# Tuning a minibinder against an IS200/IS605 family transposase

The target, an IS200/IS605 family transposase from Chloroflexota: MPYWQLFYHIVWSTKNREPLLTPSVEPIIHGFLRSKAIGLGATVFALNGVEDHVHLVAAIPPKIAVARFIGQIKAVASTKFNKAGLSDRPFFWQAEYGAFSFDGKRLPNFIAYVERQKEHHAKGTAIPVLERTDGGASSLMLREAEAGYQVDDANWRRELEALEKDLVGGRPTGDGL

The starting design, a 63-residue minibinder: DKELEEFKKFTREYIKEKKGKEPVDTDYDIDENGNVDGFFVFFDGDDHEYISFEEYKKLKKKR

Backbone model:
């Protein structure tokens, strides 16, 4: 059996960002997601969200492509929920997702961020690069980080915010305002 | 068991023909009692199909 430490933050939304993850629906959908993720061999460190999207922090075995893993947990959760007949509205996910791999020493930072999702969205402290649920119109391009950055929690947040600027700043701006 | 293997083989082939493309993976659907209740056929992205065990029995009889 190979040795691996492959950690991901994954985020995706409900179809058209409809607020389908109500207090009664959310635990059911999250339960199906968790069960399927574990069944695919993942370790789930955190799973949380708000009414229109979900975040997952997991270790995913290299034997399954990340795209297949995400597609299967989404498919199983929505299908099993709809099959149960618990809502008069069908539950659908939006296509696509955001996936961010990270160093294992950052695992506590990502777990804390995901566990506080409702707080972050209420207080406006969500981190944009971790909230992006699709690739948009342009390819992801990451620059090599400058040496000398700080390694405390404030540095971790600044590093992620800097990555978001690089993703957006790769496009000549629109006319802005 | 042999019936579950037949369920998998039949359903995979049926869905492959219906969709006109190769599945990337499959899995059984297991109910709260541990019983097989249906079958998932997965494709790239979020694309998938589901056949319940009851629907499979109806489809099998048409052959």

The site is mostly helical. Target A75, V76 and T79 form a small, largely nonpolar patch beside Q72, surrounded by the positive charges of target K36, R68, K74, K80 and K83. The binder meets it with three strands and a loop.

All structures and changes in binding here are computed, not measured. Each mutant is made from, and compared with, the best design so far, called the incumbent. Edits are always in the binder, and target residues are labelled as such.

## 1. D29I + Y50K

D29I + Y50K: predicted binding deteriorates sharply versus the incumbent, which is the starting design. There, D29 forms salt bridges with target K80 and K83, while Y50 lies against target T79 and K83 and hydrogen-bonds to the latter. The mutant cannot be placed reliably, but removing an acid and adding a lysine beside these lysines plausibly turns attraction into repulsion.

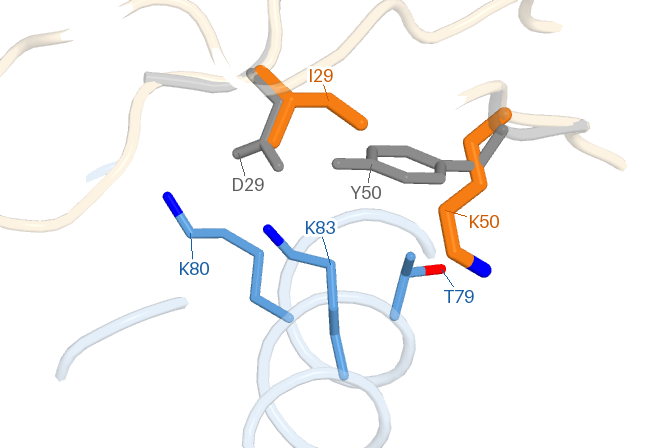
D29I + Y50K overlaid on the incumbent's pose, with old side chains gray, new ones orange, and target T79, K80 and K83 blue. Dashes in these pictures mark polar contacts in a single prediction; some don't hold up in repeat predictions, and the text doesn't count them.

## 2. D25N + D29P

If D25N + D29P is introduced, the predicted verdict is severe impairment. In the incumbent, D25 hydrogen-bonds to target Q72 and D29 pairs with target lysines; the mutant's contacts are uncertain. Asparagine can still hydrogen-bond, whereas proline removes a charge and tends to disrupt strands. That makes D29P the likelier culprit, though it is not tested alone.

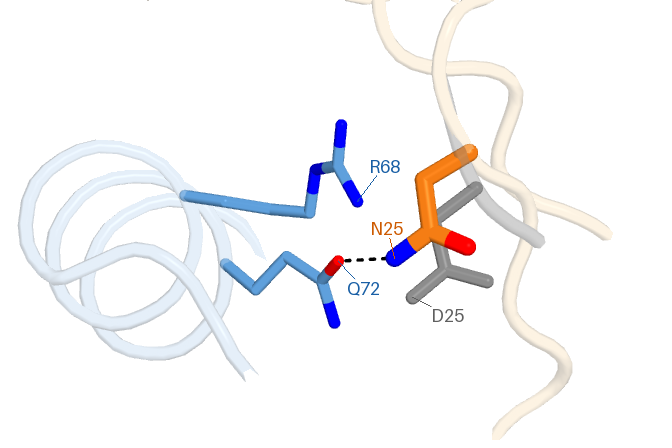
D25N with target R68 and Q72.

## 3. D29E + F42D + D46N

So, D29E + F42D + D46N versus the incumbent: the mutant is predicted to bind far more weakly, and no dependable arrangement emerges. F42 normally covers target Q72, A75 and V76, where an aspartate would be costly to bury. D46N also removes the charge that pairs with target K74. Both could matter, even though D29E keeps its own charge.

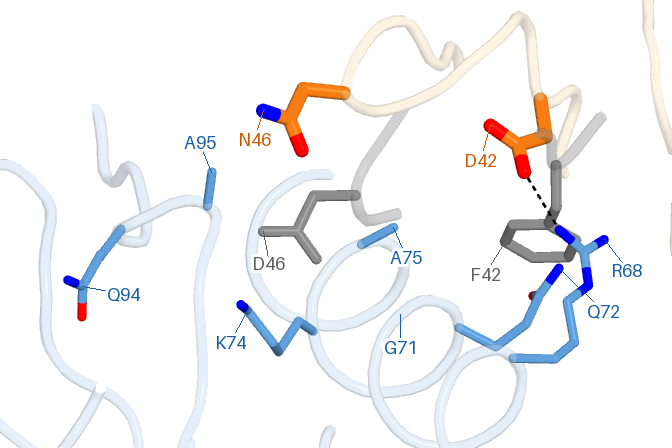
F42D + D46N among target residues including Q72, K74 and A75.

## 4. D46E + Y50F

Here D46E + Y50F raises predicted binding, and the mutant becomes the incumbent. E46 keeps the packing and salt bridge with target K74 and adds a hydrogen bond to the backbone of target E96, at the price of approaching that residue's negative charge. F50 still rests against target T79 and K83 but has no hydroxyl for the hydrogen bond. Elsewhere, D25 loses its packing against target Q72. Glutamate's extra reach is a reasonable explanation for the gain, although the edits are not separated.

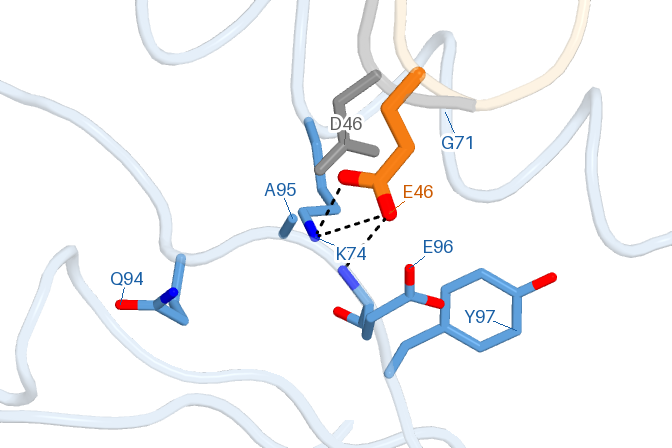
D46E with target G71, K74 and Q94 through Y97.

## 5. E46K + F50L

E46K + F50L appears, in the prediction, to impair binding badly. The incumbent's E46 pairs with target K74, so a lysine would put like charges together. Leucine also offers target T79 and K83 less flat surface than F50 does. These are inferences from the old contacts, since the new complex is too uncertain to read.

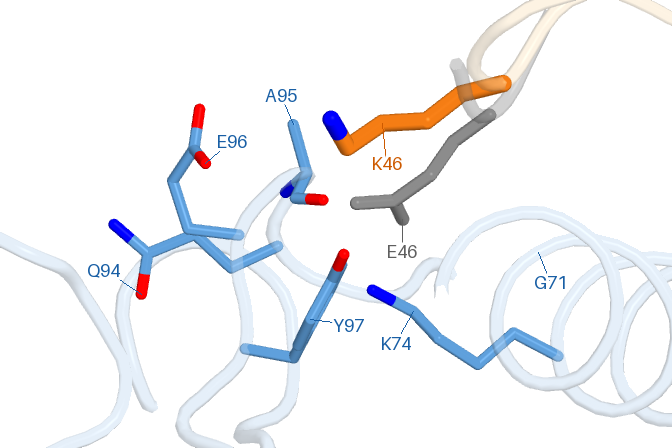
E46K beside target K74 and the loop from Q94 to Y97.

## 6. D27L + F42Y + H48F

For D27L + F42Y + H48F, the predicted outcome is a large loss of affinity. L27 gives up the salt bridge to target K36 and only grazes target L40 and Q72. Y42 keeps contact with target Q72 but leaves A75 and V76, while F48 stays against target A75 without histidine's hydrogen bond to target T79. F40 picks up target A75, but D29 loses its salt bridge to target K83. The added hydrophobic side chains seem to sacrifice polar contacts for little new packing.

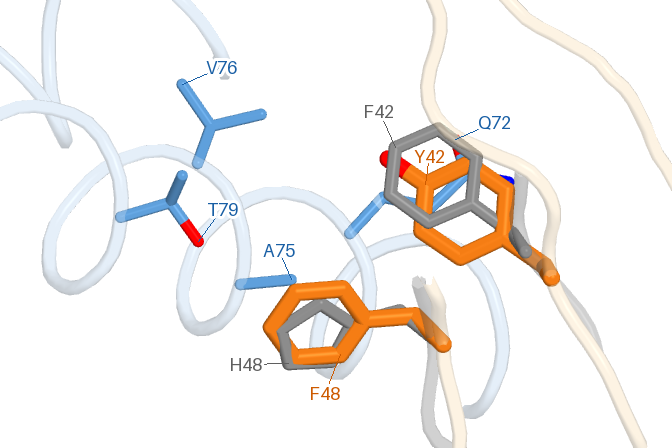
F42Y + H48F with target Q72, A75, V76 and T79.

## 7. D27Y + F42V + F50L

D27Y + F42V + F50L: computed binding falls far below the incumbent's, with no trustworthy placement on the target. The mutant lacks the acid that pairs with target K36, and smaller aliphatic groups replace the rings at 42 and 50. It probably loses both charge pairing and coverage of the target's central patch.

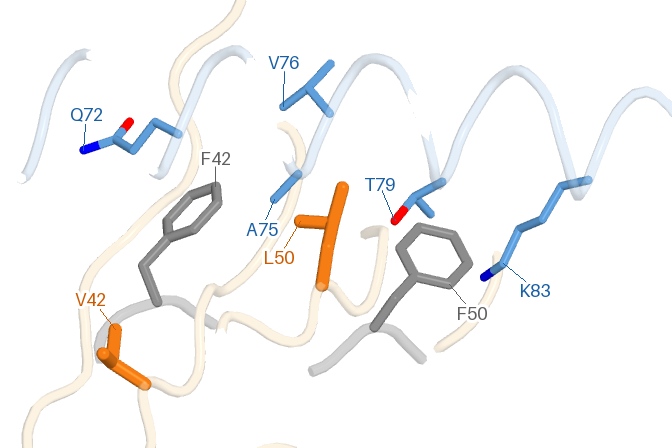
F42V + F50L with target Q72, A75, V76, T79 and K83.

## 8. D29H + F40V + F42Y

If D29H + F40V + F42Y goes in, binding is expected to suffer heavily. How this mutant would sit is unclear. Valine may be too short to replace F40 against target V76 and T79, and histidine cannot supply D29's negative charge. F42Y again arrives with other edits, so its own cost remains unknown.

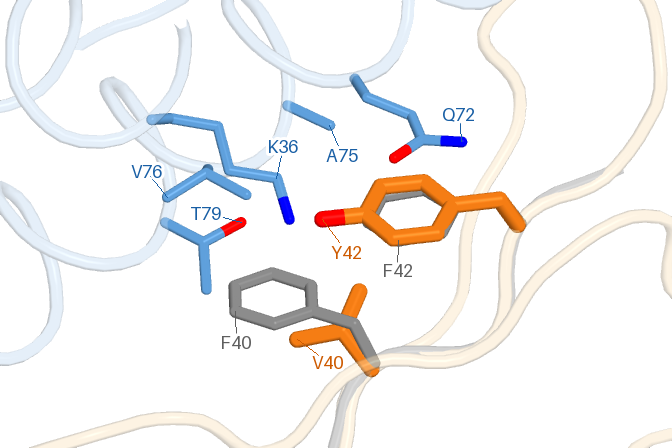
F40V + F42Y overlaid on the incumbent's pose, near target Q72, A75, V76 and T79.

## 9. D29N + D37M + F50M

Set against the incumbent, D29N + D37M + F50M is modelled as a much weaker binder. M50 preserves the packing against target T79 and K83. However, N29 only brushes target K80 and M37 makes no lasting contact, so the salt bridges from these positions to target K80 and K83 disappear. Because asparagine is nearly the same shape as aspartate, the lost contacts suggest that charge matters at this end of the site.

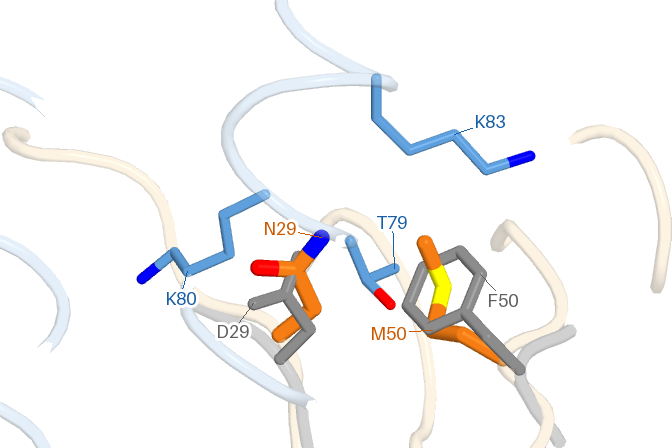
D29N + F50M with target T79, K80 and K83.

## 10. F40E + F42I + G45Q

Here F40E + F42I + G45Q lowers predicted binding steeply and leaves the bound geometry unresolved. Both phenylalanines over target V76 are gone, one replaced by a charge that probably suits this nonpolar spot poorly. G45 hardly meets target G71 in the incumbent, so its contacts say little, although replacing a loop glycine can strain the backbone.

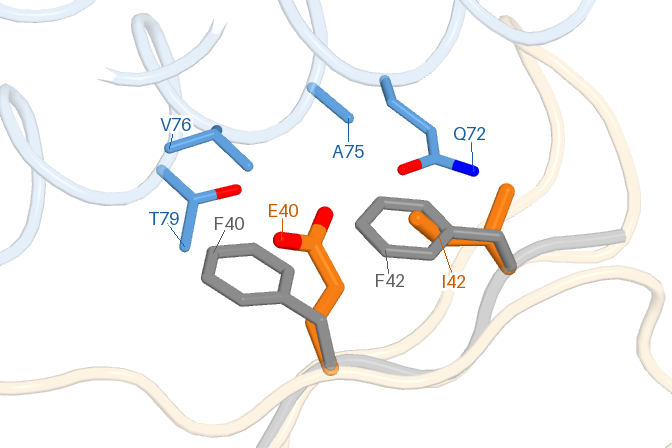
F40E + F42I overlaid on the incumbent's pose, with target Q72, A75, V76 and T79.

## 11. F39V + F50Y

F39V + F50Y appears to leave predicted binding about the same, so the incumbent stays. Neither F39 nor V39 has a persistent contact with the target. Y50 lies against target T79 and K83 as F50 does, without a hydrogen bond in this model. Either ring seems acceptable, unless the edits happen to offset each other.

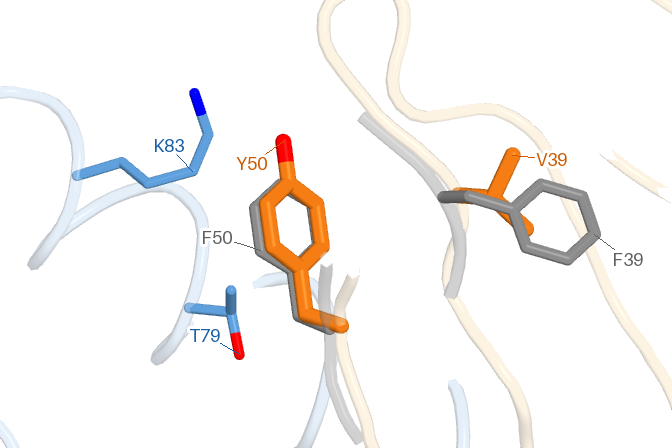
F39V + F50Y with target T79 and K83.

## 12. D25E + D37E + E46R

For D25E + D37E + E46R, the prediction is a major loss of affinity, with no credible complex to inspect. The first two edits keep their charge but lengthen side chains that already reach target Q72 and K83. E46R reverses the charge facing target K74. As with E46K, repulsion is a plausible cause, but the accompanying edits may contribute.

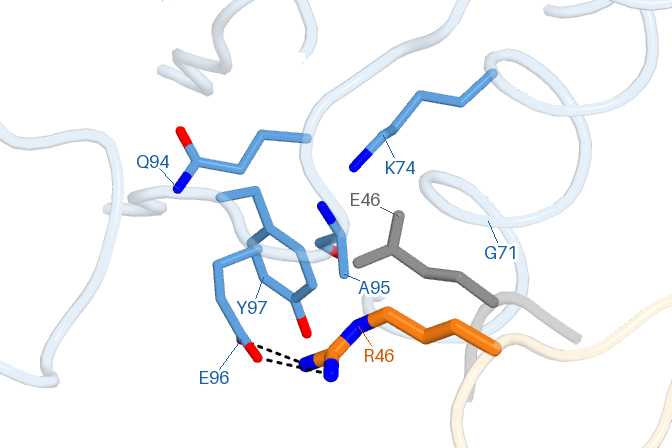
E46R with target G71, K74 and Q94 through Y97.

## 13. D27Y + D29Y + F40N

D27Y + D29Y + F40N: modelled binding deteriorates greatly versus the incumbent, and the new contacts cannot be assigned. Tyrosines cannot reproduce the aspartates' salt bridges to target K36, K80 and K83. Small, polar asparagine is also an unlikely substitute for F40 against target V76 and T79.

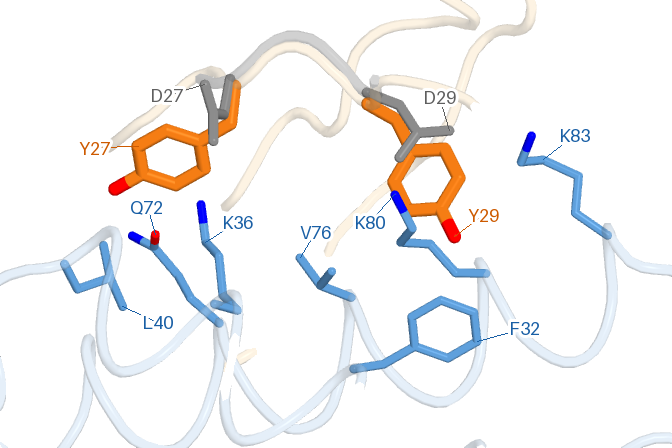
D27Y + D29Y overlaid on the incumbent's pose, with target residues including K36, K80 and K83.

## 14. V24Y + I30T + F50Y

If V24Y + I30T + F50Y is introduced, the predicted verdict is a large improvement, and all three edits join the incumbent. V24 simply rests against target R68; Y24 keeps that contact, hydrogen-bonds to the same residue's backbone and extends onto target Q72. T30 retains the hydrogen bond to target K80, made through the binder's backbone. Y50 keeps its packing and regains the hydrogen bond to target K83.

Elsewhere, D44 gains a salt bridge with target R68, and E46 settles against target Y97. Since F50Y brings no clear gain in mutant 11, the larger, hydrogen-bonding Y24 is an attractive explanation, but no mutant isolates it.

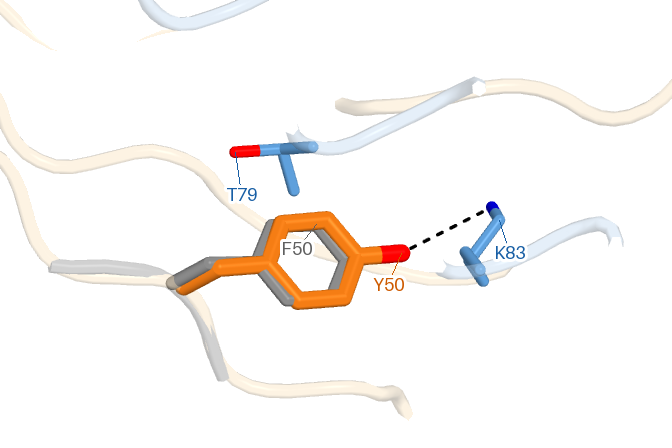
F50Y with target T79 and K83.

## 15. T30D + F40Q + Y50L

So, T30D + F40Q + Y50L versus the new incumbent: the mutant is predicted to bind much more weakly. D30 loses the backbone hydrogen bond to target K80, and Q40 merely skims target K36 and V76. L50 still contacts target T79 and K83, with a backbone hydrogen bond to the latter.

The effects spread. Y24 trades its hydrogen bond to target R68 and its packing against target Q72 for a hydrogen bond to Q72. D29 loses its salt bridge to target K83, and H48 gains contact with target V76 and T79. The sheet may be shifting as central packing is lost.

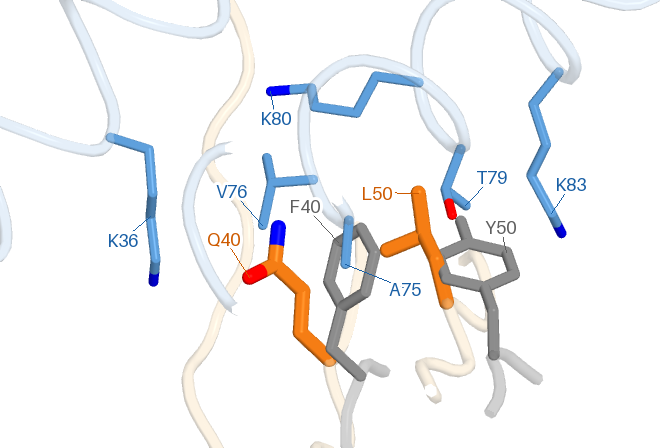
F40Q + Y50L with target residues including K36, V76, T79 and K83.

## 16. D44E + H48E

Here D44E + H48E lowers predicted binding substantially, and the incumbent stands. The edited positions' own contacts do not explain it: E44 still pairs with target R68, and E48 still touches target A75 and hydrogen-bonds to target T79. The visible change is at E46, which loses its salt bridge to target K74 and its hydrogen bond to target E96, along with the nearby like charge. Edits on either side may have repositioned this binder loop.

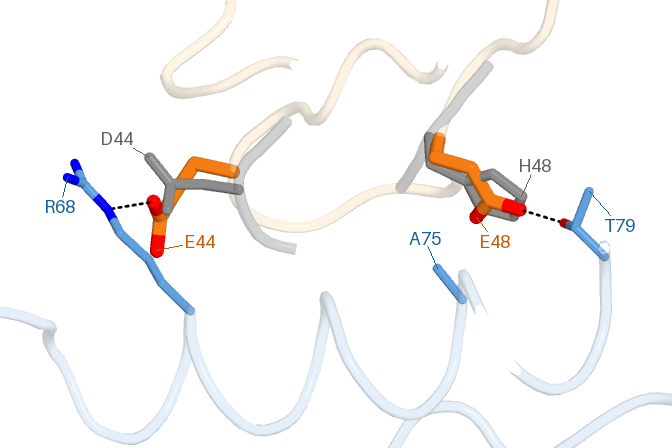
D44E + H48E with target R68, A75 and T79.

## The best design and what this target wants

Mutant 14 is the overall best, predicted to bind far better than the start. Its net edits are V24Y + I30T + D46E, with position 50 back at tyrosine.

Final sequence: DKELEEFKKFTREYIKEKKGKEPYDTDYDTDENGNVDGFFVFFDGEDHEYISFEEYKKLKKKR

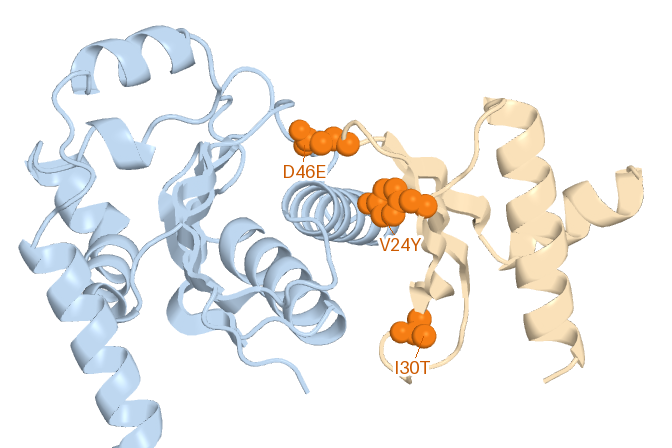
The final complex, with the target pale blue, the binder pale orange, and side chains that differ from the start as orange spheres.

The predictions favor an aromatic center with an acidic rim. Because every mutant combines edits, the preferences at individual positions are inferences.

In the center, they favor F40 and F42 over target A75, V76 and T79, with H48 packing and hydrogen-bonding alongside. Position 50 takes either tyrosine or phenylalanine against target T79 and K83. Tyrosine suits position 24, beside target R68 and Q72, where D25 also hydrogen-bonds. Position 30 works through its backbone with either isoleucine or threonine.

Around the rim, they favor acids matched to the target's positive charges: D27 for target K36, D29 for target K80 and K83, D37 for target K83, and D44 for target R68. E46 pairs with target K74 and also reaches the target's loop.

The predictions argue against neutralizing those acids, placing positive charges at 46 or 50, or making 40 and 42 smaller or more polar. Even edits that keep their own contacts deserve caution if they disturb a neighbor's.